# Mutating a minibinder against a phosphate-binding protein

The target is the phosphate ABC transporter substrate-binding protein from Pseudoalteromonas.

Target sequence: MKAIIFTGLIGLSSSCWAVDVVVHPSNTAALDKNQIEQIFLGKLKTFNGAGKAVPVSQSDTSAASEEFYSKVIGRSASQLKAYWSKLLFTGKGQPPKKLANDQEVLDMVKGDASIIGYVTSGSADDSVRVIASF

Starting binder: SRRRRRIRRRLLRILRIVRRILRRNGEHVRELRRLQRALRRVIRNPDDDDAIREFRREFVRFLDAVENSPEDSPEDVDLAMDAFLAALQ

All structures and binding changes here are computed predictions, and none has been checked by measurement.

## Mutant 1: L63F, M81F, L88Y

Could L63F, M81F and L88Y weaken the interaction with the target?

Result: Yes, they are predicted to weaken it greatly. In the starting binder, Leu63 lies against target Ser85 and Lys86, Met81 against target Lys81 and Ala82, and Leu88 against target Ser85, Leu88 and Phe89. With aromatic rings at these positions, the mutant cannot be placed reliably, perhaps because they crowd a close fit. The starting design remains the incumbent, the best so far.

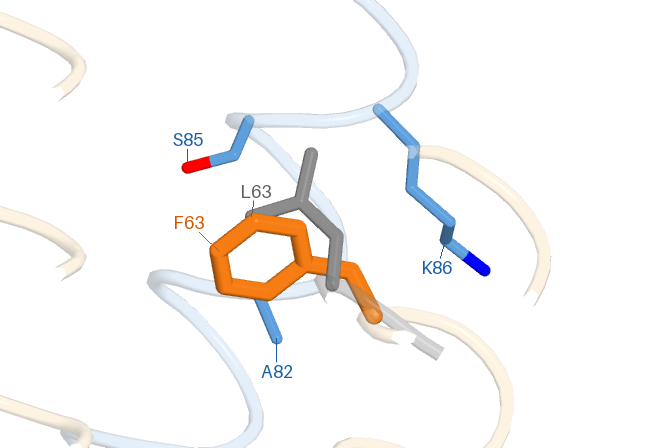
L63F beside target Ala82, Ser85 and Lys86, with the old side chain gray, the new one orange and target residues blue. Each close-up shows one of several predicted models, with close polar atoms joined by dashes; the text goes by what most predictions agree on, which may be fewer bonds.

## Mutant 2: S69E, Q89F

Would S69E and Q89F likely compromise the binder's hold on the target?

Result: Yes, the modelled hold loosens. Binder Ser69 has a backbone hydrogen bond with target Gln79, which Glu69 only grazes. The new phenylalanine meets target Leu88 as the glutamine does, while binder Asp82 and Leu85 stop packing against target Lys81. These losses may explain the decline.

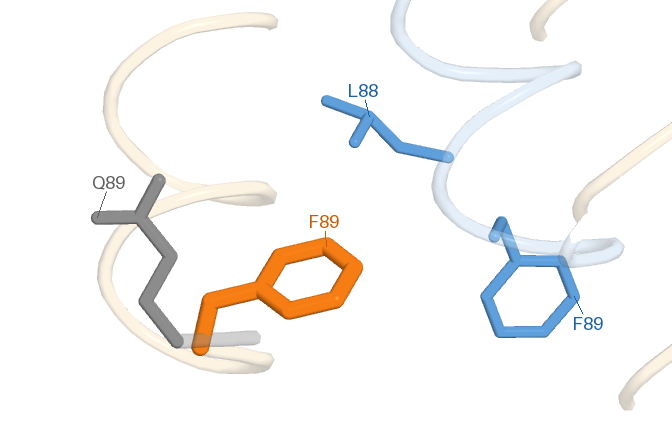
Q89F near target Leu88 and Phe89, with the old binder laid onto the new pose.

## Mutant 3: F55Y, F59L, P70Y

Is the F55Y, F59L, P70Y mutant predicted to bind more strongly?

Result: No, it is predicted to bind more weakly. Binder Phe55 and Phe59 both rest against target Phe89. Leu59 keeps that contact but Tyr55 does not, so thinner hydrophobic cover for the target's ring is a plausible cause. Binder Tyr70 also loses the proline's faint contact with target Gln79.

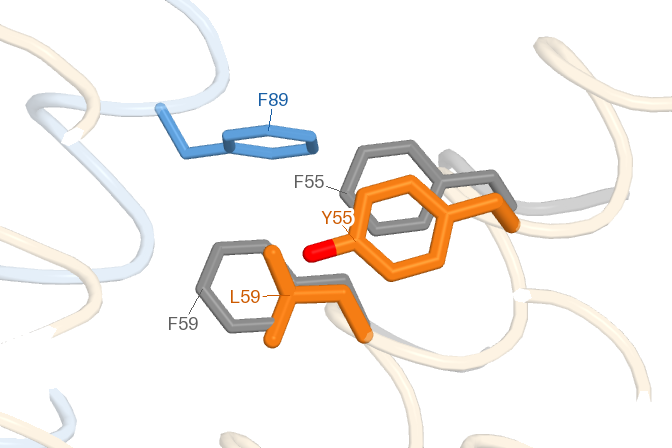
F59L and F55Y with target Phe89.

## Mutant 4: L63E, E67A, D82V

Do L63E, E67A and D82V make the binder bind better?

Result: No, computed binding is far worse, and no dependable complex emerges. Binder Glu67 forms salt bridges with target Arg75 and Lys86, has a backbone hydrogen bond with Gln79 and leans on Tyr83. Binder Asp82 pairs with target Lys81. The mutations remove both acids and put a charge in Leu63's packing site, and any of these could be costly.

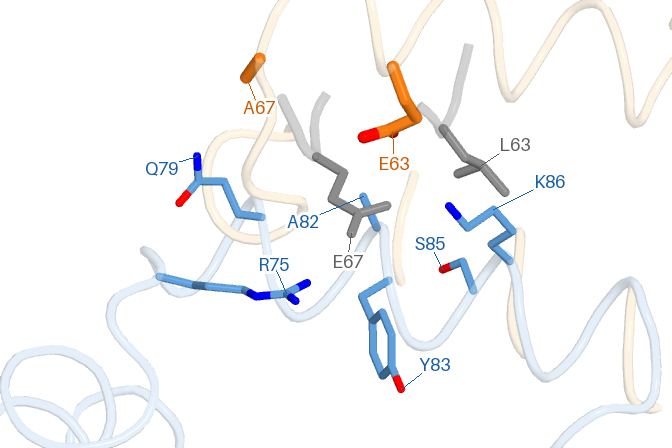
E67A and L63E laid onto the earlier pose, with target Arg75, Gln79, Ala82, Tyr83, Ser85 and Lys86.

## Mutant 5: E27I, P70K, S73V

Could E27I, P70K and S73V weaken the interaction?

Result: Unlikely; they are predicted to strengthen it. All lie in binder loops. Position 27 has no lasting target contact before or after, Lys70 loses the proline's light touch on target Gln79, and Val73 brushes target Ser78 as the serine does. The contacts do not explain the gain. This mutant becomes the incumbent, carrying all three mutations forward.

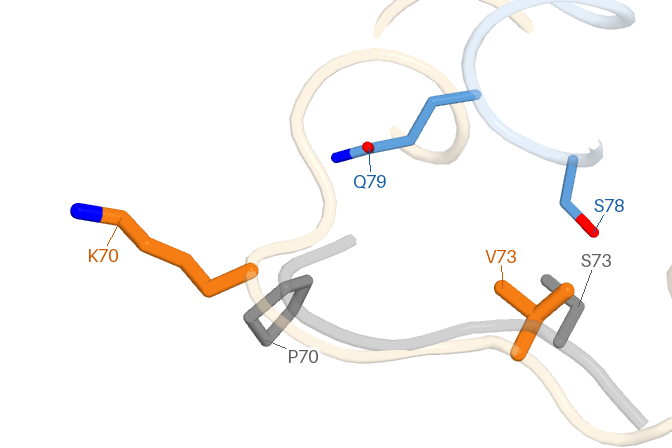
S73V and P70K with target Ser78 and Gln79.

## Mutant 6: V60I, L88F

Would V60I and L88F likely compromise the hold?

Result: Yes, a weaker hold is expected. Binder Ile60 keeps the valine's contacts with target Lys86 and Phe89 and also reaches Thr90. Binder Phe88 stays against target Leu88 and Phe89 but loses Ser85. Reaching an extra residue does not guarantee a better fit overall.

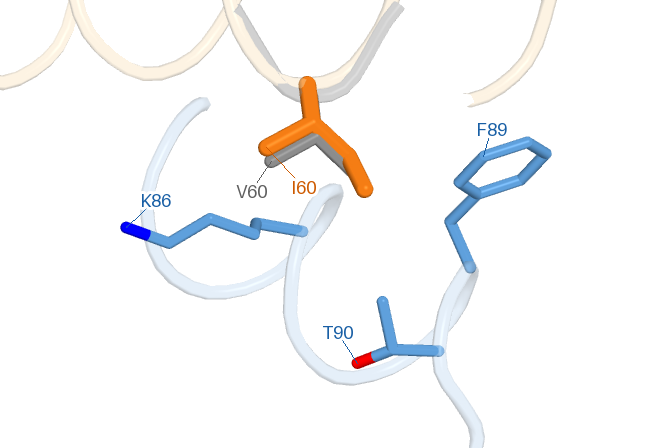
V60I with target Lys86, Phe89 and Thr90.

## Mutant 7: F55Y, D78A

Is the F55Y, D78A mutant predicted to bind more strongly?

Result: No, predicted binding is much weaker. Binder Asp78 hydrogen-bonds to target Ser78 and forms a salt bridge with Lys81, and alanine's methyl group can do neither. Binder Tyr55 again loses target Phe89, and packing also slips at binder Asp82 and Leu88. The missing carboxylate probably matters, though its share cannot be isolated.

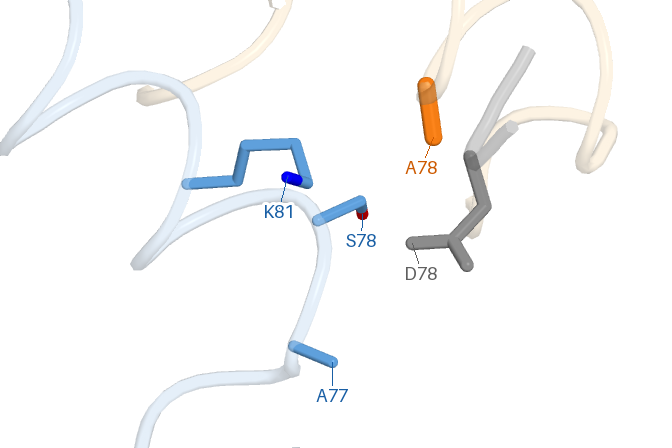
D78A with target Ala77, Ser78 and Lys81.

## Mutant 8: L63V, V66N

Do L63V and V66N improve binding?

Result: No, modelled binding falls sharply, leaving the binder's placement uncertain. In the incumbent, Leu63 covers target Ala82, Ser85 and Lys86, and Val66 also sits on that alanine. Valine shortens the reach at 63, while asparagine brings a polar amide toward a methyl group, so both may spoil nonpolar packing.

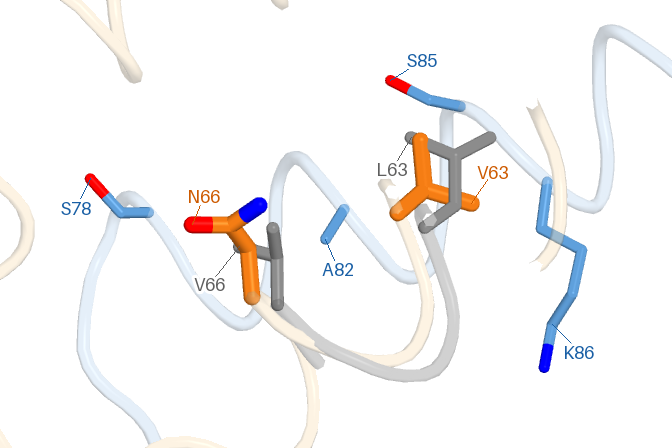
L63V and V66N with target Ser78, Ala82, Ser85 and Lys86.

## Mutant 9: F55H, S69D

Could F55H and S69D weaken the interaction?

Result: Yes, the prediction is a weaker interaction. Yet binder His55 still meets target Phe89, and binder Asp69 keeps the backbone hydrogen bond with target Gln79. The contacts leave the loss unexplained, although the more polar histidine may be a poorer partner for a phenyl ring.

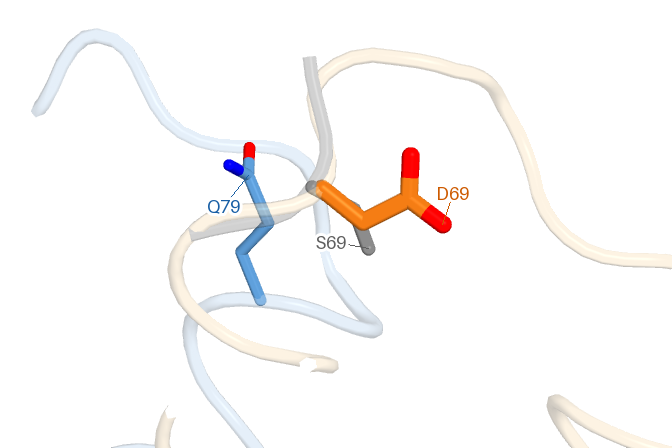
S69D with target Gln79.

## Mutant 10: R10I, R44A, L85V

Would R10I, R44A and L85V likely loosen the binder's grip?

Result: Yes, the computed grip slackens. Binder positions 10 and 44, in the first and second helices, make no persistent target contact in either design. Shortening binder Leu85 to valine trades contact with target Leu88 for Lys81. That trade may be unfavorable, or losing the arginines may act indirectly.

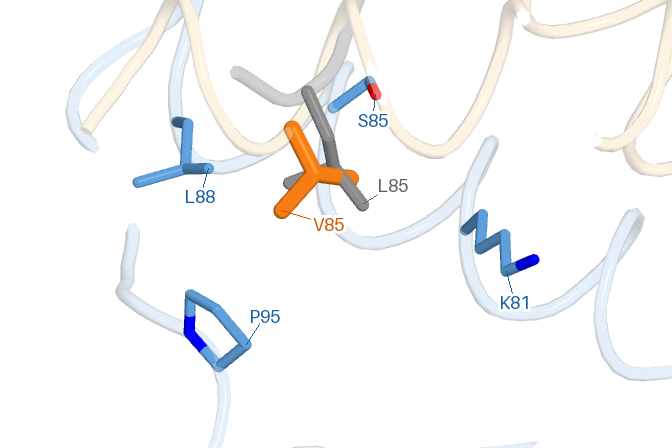
L85V with target Lys81, Ser85, Leu88 and Pro95.

## Mutant 11: V60I, S69Y, M81I

Is the V60I, S69Y, M81I mutant predicted to bind more tightly?

Result: No, it is expected to bind far more weakly. Binder Ile60 again adds target Thr90, and binder Tyr69 retains the backbone bond with target Gln79. Binder Ile81, however, loses the methionine's packing against target Lys81 and Ala82, possibly because a shorter, branched chain cannot reach. Binder Leu88 also leaves target Ser85.

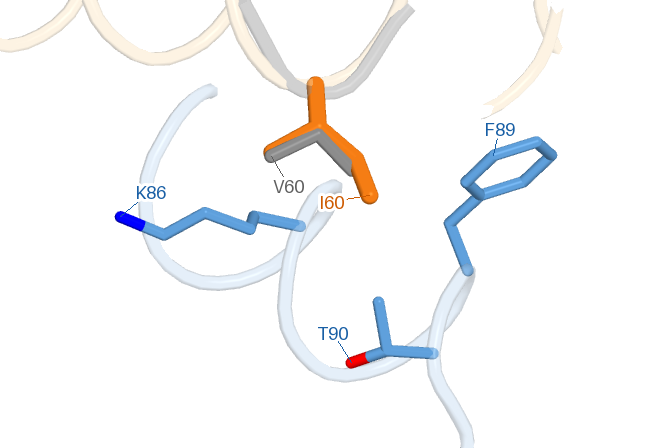
V60I alongside target Lys86, Phe89 and Thr90.

## Mutant 12: V66F, E67D, Q89W

Do V66F, E67D and Q89W make for better binding?

Result: No, predicted binding is far worse, with no trustworthy bound arrangement. Aspartate keeps binder Glu67's charge but may be too short to bridge target Arg75 and Lys86. Phenylalanine may overfill binder Val66's place on target Ala82, and tryptophan adds bulk where binder Gln89 only skims target Leu88.

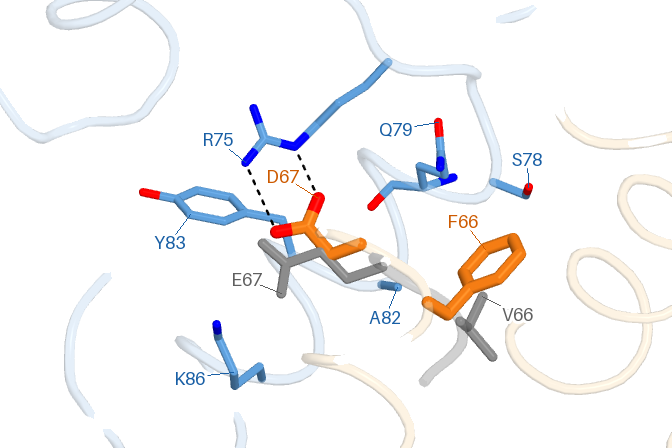
E67D and V66F with target Arg75, Ser78, Gln79, Ala82, Tyr83 and Lys86.

## Mutant 13: V66R, E67Y, D78E

Could V66R, E67Y and D78E weaken the interaction?

Result: Yes, severe weakening is predicted. The mutant has no reliable position on the target, so the old contacts are our only guide. Binder Arg66 brings a long cation to target Ala82, between lysines. Binder Tyr67 cannot replace the glutamate's salt bridges, and Glu78 lengthens an acid that already reaches target Ser78 and Lys81.

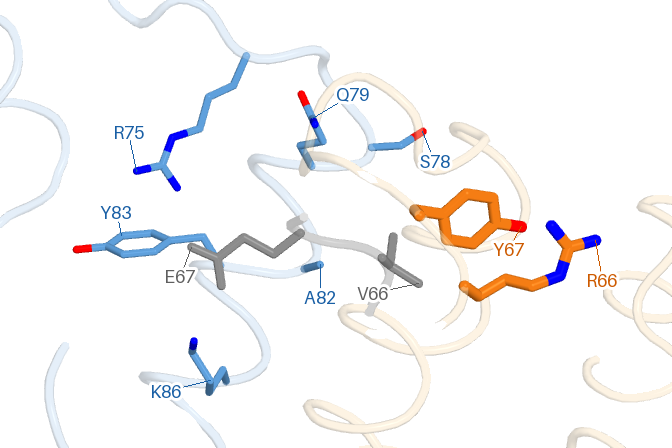
E67Y and V66R laid onto the earlier pose, with target Arg75, Ser78, Gln79, Ala82, Tyr83 and Lys86.

## Mutant 14: V18I, H28F

Would V18I and H28F likely compromise the hold?

Result: Unlikely; the modelled hold tightens. Neither binder position, 18 in the first helix or 28 in a loop, steadily touches the target before or after. Elsewhere, binder Asp78 gains packing against target Ser78 and Lys81, and binder Asp82 no longer sits near the like-charged target Asp60. Binder Phe55 and Leu63 lose target Phe89 and Ala82, respectively. The benefit may be indirect, through a shift in how the helices sit. Both mutations join the incumbent.

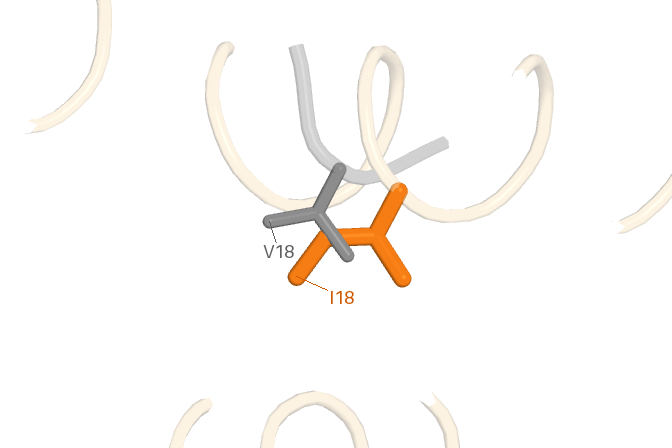
V18I, with no target residue near enough to draw.

## Mutant 15: D78E, L85F

Is the D78E, L85F mutant predicted to bind more strongly?

Result: No, its computed binding is much weaker. Binder Glu78 still hydrogen-bonds to target Ser78 but loses the aspartate's salt bridge, backbone bond and packing with target Lys81. Binder Phe85 meets target Leu88 and Phe89 instead of Ser85. The acid's length seems to matter, though the new ring may contribute too.

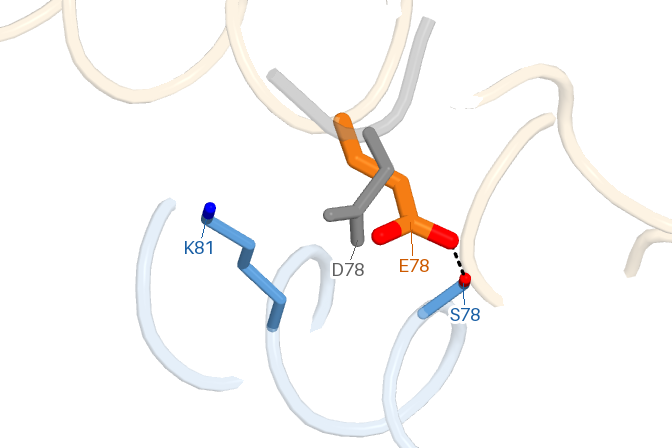
D78E with target Ser78 and Lys81.

## Mutant 16: F59M, S69K, D82Q

Do F59M, S69K and D82Q make the binder bind better?

Result: No, expected binding drops steeply. Binder Met59 stays on target Phe89, and binder Lys69 keeps the backbone bond with target Gln79. Neutral Gln82 loses the aspartate's salt bridge and packing with target Lys81, while binder Val73 and Asp78 also lose packing. A more positive binder plausibly suits this basic surface less well.

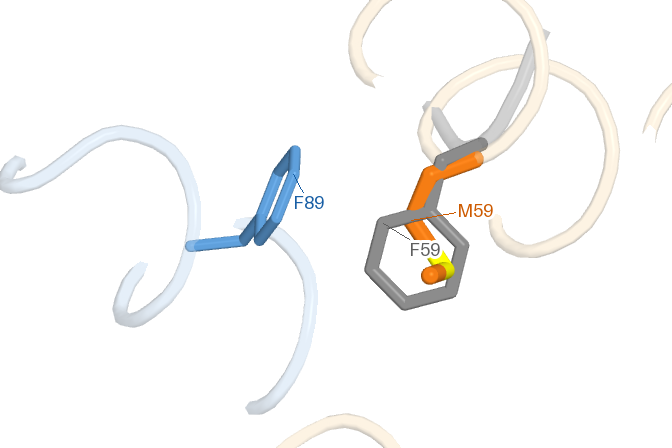
F59M with target Phe89.

## The overall best and what the target wants

The best design is mutant 14, which carries V18I, E27I, H28F, P70K and S73V and is predicted to bind far better than the start.

Final sequence: SRRRRRIRRRLLRILRIIRRILRRNGIFVRELRRLQRALRRVIRNPDDDDAIREFRREFVRFLDAVENSKEDVPEDVDLAMDAFLAALQ

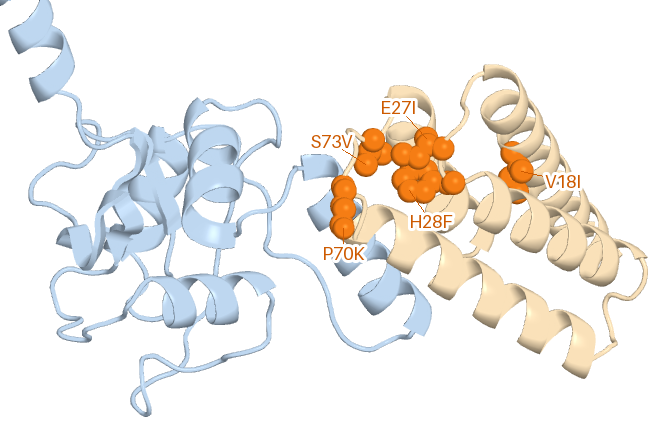
The final complex, with the target pale blue, the binder pale orange and side chains that differ from the start as orange spheres.

The predictions favor a binder whose third and fourth helices lay nonpolar side chains along the target helix spanning Ser78 to Thr90. Binder Phe59, Val60 and Leu88, joined by Arg56, surround target Phe89. Binder Leu63 and Leu85 cover target Ser85, while compact Val66 and flexible Met81 cover target Ala82.

Around that strip, they favor acids of suitable length: binder Glu67 for target Arg75 and Lys86, binder Asp64 for target Lys86, and binder Asp78 and Asp82 for target Lys81. In the binder's connecting loop, small Ser69 meets target Gln79 and Val73 rests on target Ser78.

The predictions discourage removing or resizing the acids at 67, 78 and 82, putting polar groups at 63 or 66, and swapping aliphatic interface residues for aromatic ones. Because every mutant combines mutations, these preferences are inferences. The predicted gains come from leaving the central residues in place and changing positions at the rim or away from the target, mostly to more hydrophobic side chains.